# A helical minibinder on the sheet face of holo-[acyl-carrier-protein] synthase

The surface covered on Gordonia holo-[acyl-carrier-protein] synthase was a stretch of β-sheet, largely hydrophobic in the middle and charged around the rim. A 64-residue binder lay across it as two helices joined by a loop.

Target sequence: MSVVGVGIDMVSVPEFSEQLSTPGSTFIGHFSVGERRDVADRTGDGARNLAARWAAREAVIKAWSSSRFGLPPLLPETAVNEVEIQTDAHGRPRVRLHGDLANAIGHLQIHVSLTHDGDMAAAVAVLEERPAD

Starting binder: MRRRRRRLARKIERALFKYRKEMMKALKKLPPNPSPEERARVMAQLERLARRAMREIEEIRREQ

Nothing was measured at the bench: both the structures and the effects of changes were computed predictions.

The binder's first helix laid Met23 and Leu27 on the target hairpin running from His111 to Val126. Its second helix covered target Val3, Val6, Ile8 and Met10. Each mutant was built on the incumbent, the best design up to that point.

## The connecting loop and the helices along the hairpin

The first mutant, Pro32→Ile with Ile57→Leu, came out behind the starting design in the prediction. Loop residue Pro32 had only grazed target Asp119, while Ile57 on the second helix had rested on target Val3 and Val126. The mutant could not be placed reliably, so a looser loop and a poorer hydrophobic fit both remained possible causes.

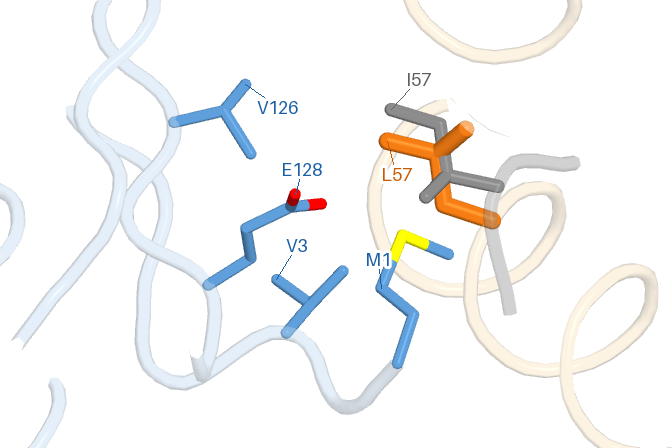
Ile57→Leu near target Val3, Val126 and Glu128, with the old side chain gray, the new one orange and target residues blue. Throughout, dashed lines are the polar contacts of just the one model drawn; the description keeps to bonds found in a majority of the models.

Leu8→Val with Leu16→Glu was expected to be a much weaker binder. On the first helix, Leu8 had no consistent partner, whereas Leu16 had leaned on target His111. No dependable pose emerged, but partly burying a carboxylate in place of that leucine was a plausible cost.

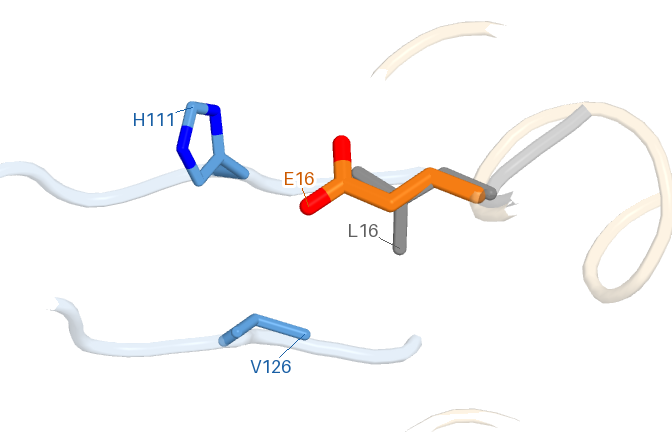
Leu16→Glu, overlaid on the incumbent's pose, beside target His111 and Val126.

With Arg5→Ser and Arg20→Gln, the modelled interaction got much weaker. Arg5 had lain against target Pro131, and Arg20 had hydrogen-bonded to the backbone of target Leu114. Shorter side chains may have fallen short of these partners, although the mutant's placement was too uncertain to tell.

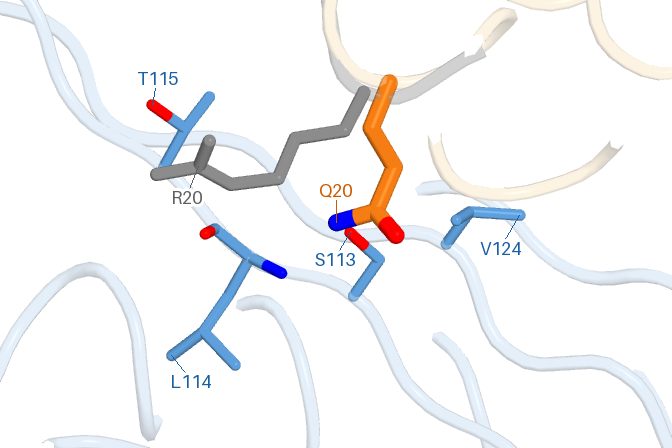
Arg20→Gln, superimposed on the incumbent's pose, near target Ser113, Leu114 and Thr115.

Ile12→Arg with Pro32→Ile was predicted to be strongly deleterious. Ile12 had only brushed target His111 and Glu128, and the mutant had no reliable pose, so contacts explained little. Another arginine may have strained an already very basic first helix.

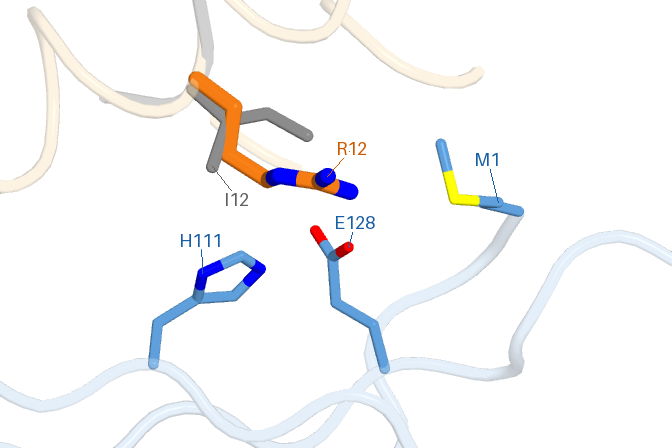
Ile12→Arg, laid onto the incumbent's pose, with target Met1, His111 and Glu128.

## The hairpin tip

Met24→Lys with Ala50→Gly came out far ahead in the prediction. Met24 had scarcely reached target Thr115. Lys24 lay along target Asp117, formed a salt bridge with it and hydrogen-bonded to the backbone of target His116. On the second helix, Ala50 had skimmed target Val6, and Gly50 made similarly slight contact with target Val6, Ile8 and Val124.

Elsewhere, binder Glu13 gained a salt bridge to target Arg92, and binder Leu46 and Glu47 reached target Met10 and Ile8, respectively. Binder Arg5 and Arg61 let go of target Pro131 and Ser2. A long, positive side chain at the acidic hairpin tip was the obvious explanation, but glycine may also have let the helix settle. This mutant became the incumbent.

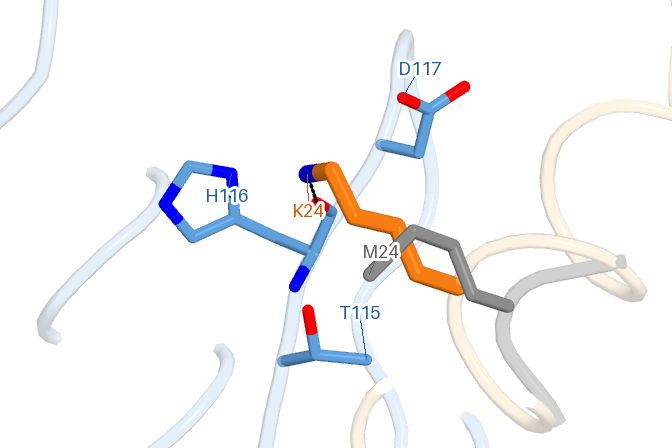
Met24→Lys beside target Thr115, His116 and Asp117.

## The hydrophobic centre and its rim

The mutant carrying Glu47→Met and Glu58→Ile was less likely to bind, by the model. Both second-helix positions kept their partners, target Ile8 and Val3, and binder Met43 added contact with target Asp9. The contacts did not explain the decline, though the glutamates may have helped balance the binder's positive charge.

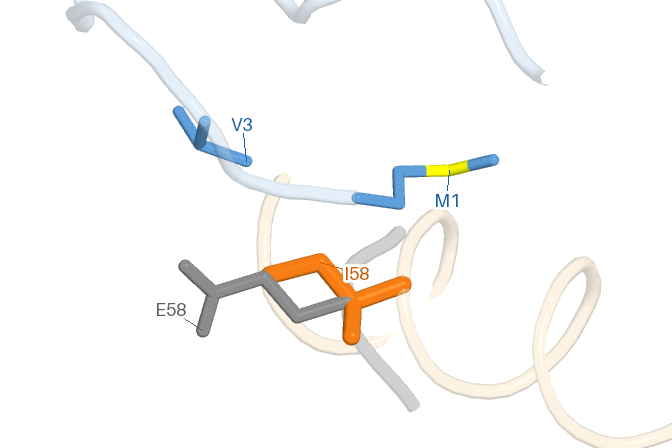
Glu58→Ile next to target Met1 and Val3.

Glu13→Tyr with Leu46→Ile was predicted to be deleterious. Tyr13 rested against target Arg92 but could not keep the salt bridge, while Ile46 touched target Ile8 as well as Met10. The added packing apparently did not repay the lost charge pair, or the β-branched isoleucine suited the helix less well.

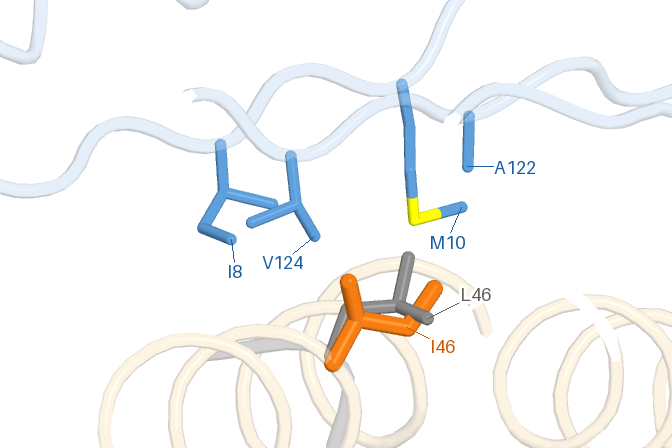
Leu46→Ile among target Ile8, Met10, Ala122 and Val124.

Met1→Phe and Glu47→Asp together weakened the modelled interaction. The binder's first residue lost its contact with target Asp133, and the shorter Asp47 hardly reached target Ile8, on which glutamate had rested. Aspartate's lower helix propensity may have added to the cost.

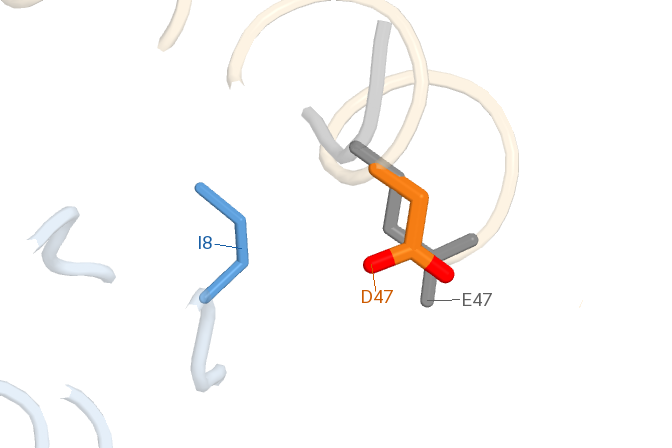
Glu47→Asp beside target Ile8.

Pairing Glu13→Tyr with Arg39→Tyr put the design behind in the prediction. Early in the second helix, Arg39 had touched target Met10 and paired with target Glu15. Tyr39 lay on target Met10 and Met120 and hydrogen-bonded to the former's backbone. The salt bridges to target Glu15 and Arg92 were both gone, suggesting that aromatic contact was a poor substitute at the rim.

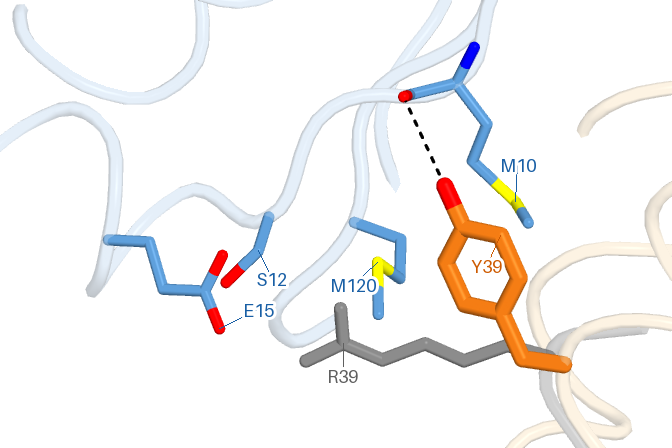
Arg39→Tyr with target Met10, Ser12, Glu15 and Met120.

Glu13→Tyr with Ile57→Arg was far less likely to bind, by the model. Tyr13 now hardly met target Arg92. Arg57 gave up isoleucine's packing on target His111 and Val126 for contact with target Val3 and a salt bridge to target Glu128. Binder Lys24, Arg39 and Glu47 also lost packing, which hinted at a shift across the interface.

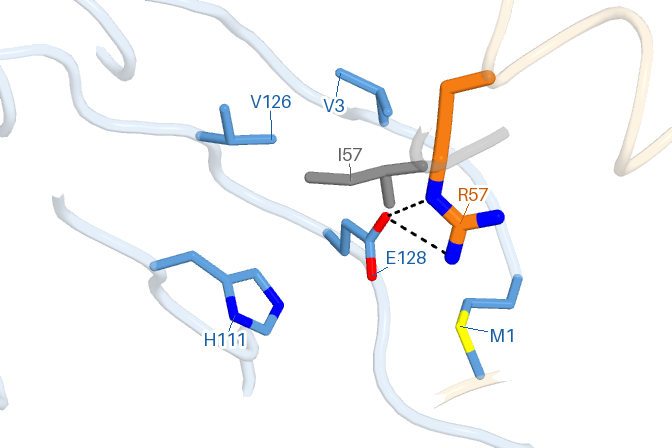
Ile57→Arg amid target Val3, His111, Val126 and Glu128.

Leu27→Met with Met43→Asn made the modelled interaction far weaker. Leu27 had nestled among target Met10, His116, Asp117 and Met120 to Ala122, and Met43 had covered target Ile8 and Met10. The mutant found no convincing pose. Putting a flexible chain and a short polar one on this central patch probably undermined its packing.

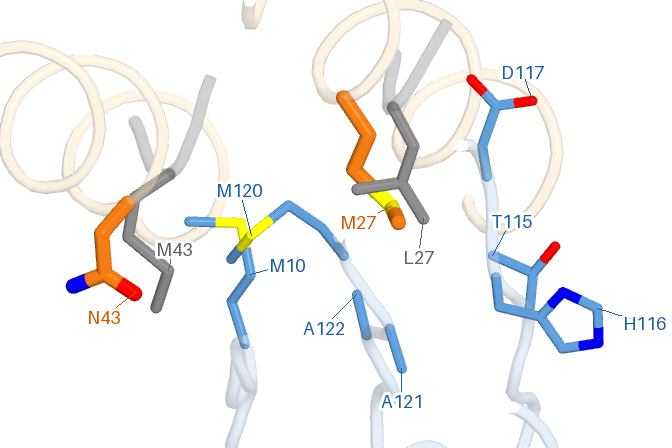
Leu27→Met and Met43→Asn near target Met10, His116, Asp117, Met120 and Ala122.

## Around the target's termini and the hairpin edge

Glu13→Asp with Met54→Ala was predicted to be beneficial. Asp13 preserved the salt bridge to target Arg92, unlike tyrosine. On the second helix, Ala54 kept methionine's contact with target Val3 but lost target Val6. The contacts offered no clear reason for the gain, though a small residue may have seated the helix more comfortably. Both changes passed into the incumbent.

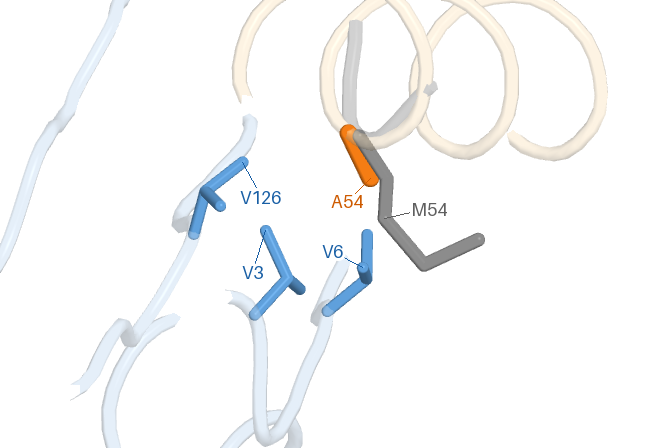
Met54→Ala facing target Val3, Val6 and Val126.

Glu58→Thr with Arg61→Gln was expected to be a weaker binder. Thr58 only grazed target Met1 and Val3, where glutamate had packed against the valine. Arg61 had by then engaged target Gln109, Glu128 and Pro131. Gln61 kept only target Glu128, with a hydrogen bond replacing the salt bridge, which probably loosened the end of the helix.

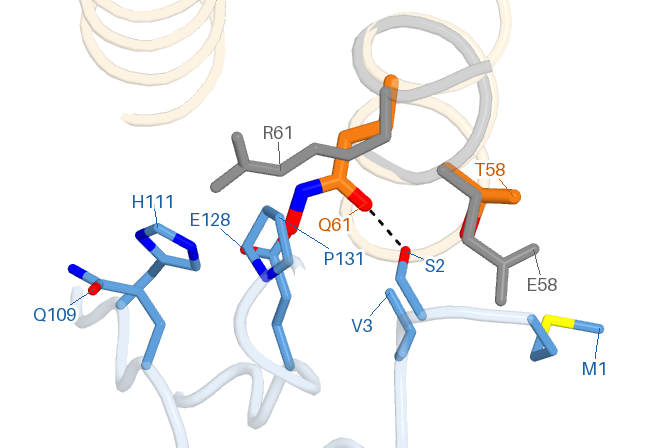
Arg61→Gln and Glu58→Thr with target Val3, Gln109, Glu128 and Pro131.

Arg20→Tyr and Lys24→Met together came out behind in the prediction. Both new side chains settled on target Thr115. Arg20's contacts had been slight in this incumbent, but Lys24 had bonded to target His116 and Asp117. Losing those bonds with Gly50 still present supported a role for the lysine, without isolating it.

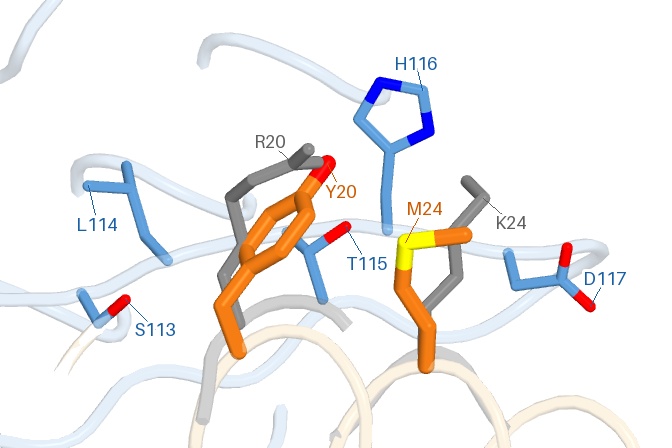
Lys24→Met and Arg20→Tyr along target Ser113 to Asp117.

For Ala54→Trp with Arg61→Trp, the predicted effect was strongly deleterious. Trp54 spread from target Val3 onto Gly5 and Val6. Trp61 touched target Met1 and Ser2 and hydrogen-bonded to target Glu128, but the salt bridge was lost. Binder Ile57 also left target His111, as though the bulky rings had displaced the helix.

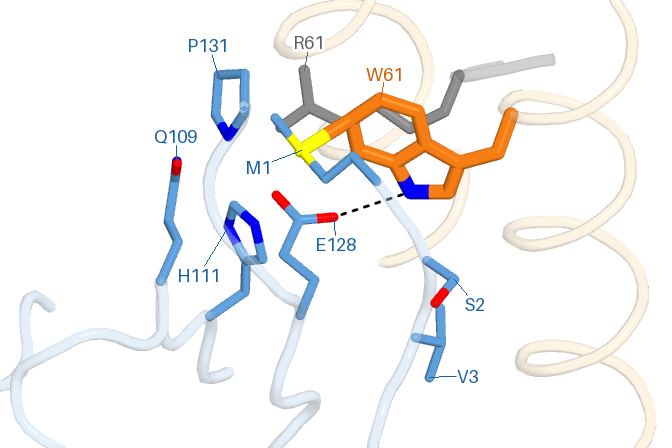
Arg61→Trp near target Met1, Ser2, Gln109, Glu128 and Pro131.

## The strands on either side of the site

Leu16→Met with Met43→Phe strengthened the modelled interaction. Met16 retained leucine's contact with target His111 and its backbone hydrogen bond to target Ser113, and also reached target Val112. Phe43 covered target Asp9 as well as Ile8 and Met10, and binder Ile57 regained target Val3. Either change could have helped by extending the packing while staying nonpolar, and both were kept.

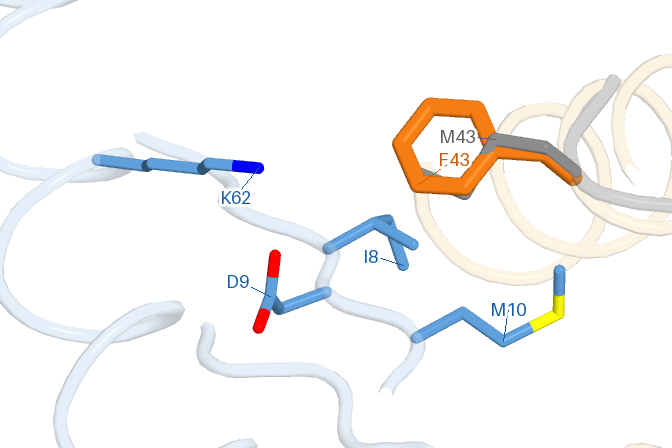
Met43→Phe with target Ile8, Asp9, Met10 and Lys62.

## The whole interface

That mutant was the best overall, expected to be a much stronger binder than the start and modelled with a confident interface. It carried Glu13→Asp, Leu16→Met, Met24→Lys, Met43→Phe, Ala50→Gly and Met54→Ala.

Final binder: MRRRRRRLARKIDRAMFKYRKEMKKALKKLPPNPSPEERARVFAQLERLGRRAAREIEEIRREQ

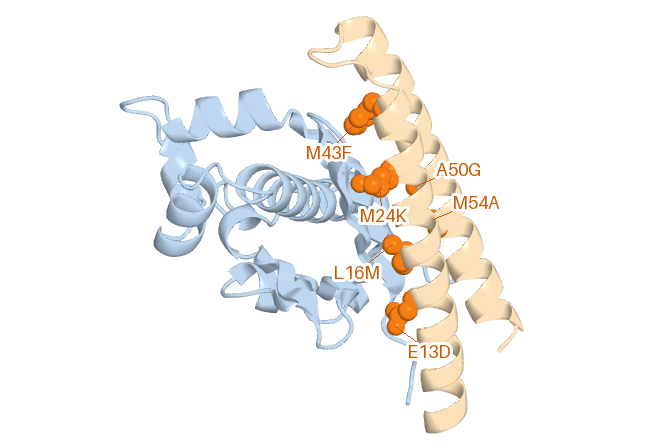
The final complex, with the target pale blue, the binder pale orange and side chains that differ from the start as orange spheres.

The predictions favored nonpolar side chains across the sheet: binder Met16 on target His111, binder Met23 and Leu27 on the hairpin, binder Phe43 and Leu46 on target Ile8 and Met10, and binder Ile57 on target Val3 and Val126. Small residues at binder positions 50 and 54 accompanied gains.

At the rim they favored complementary charges: an acid at binder position 13 for target Arg92, lysines at 24 and 28 for target Asp117, and arginines at 39 and 61 for target Glu15 and Glu128. Because changes came in pairs, and binder Met23 and Lys28 were never varied, these individual preferences remained inferences. The modelled results argued against putting polar residues on the hydrophobic patches, crowding the target's N-terminal segment with large rings, and trading rim salt bridges for extra packing.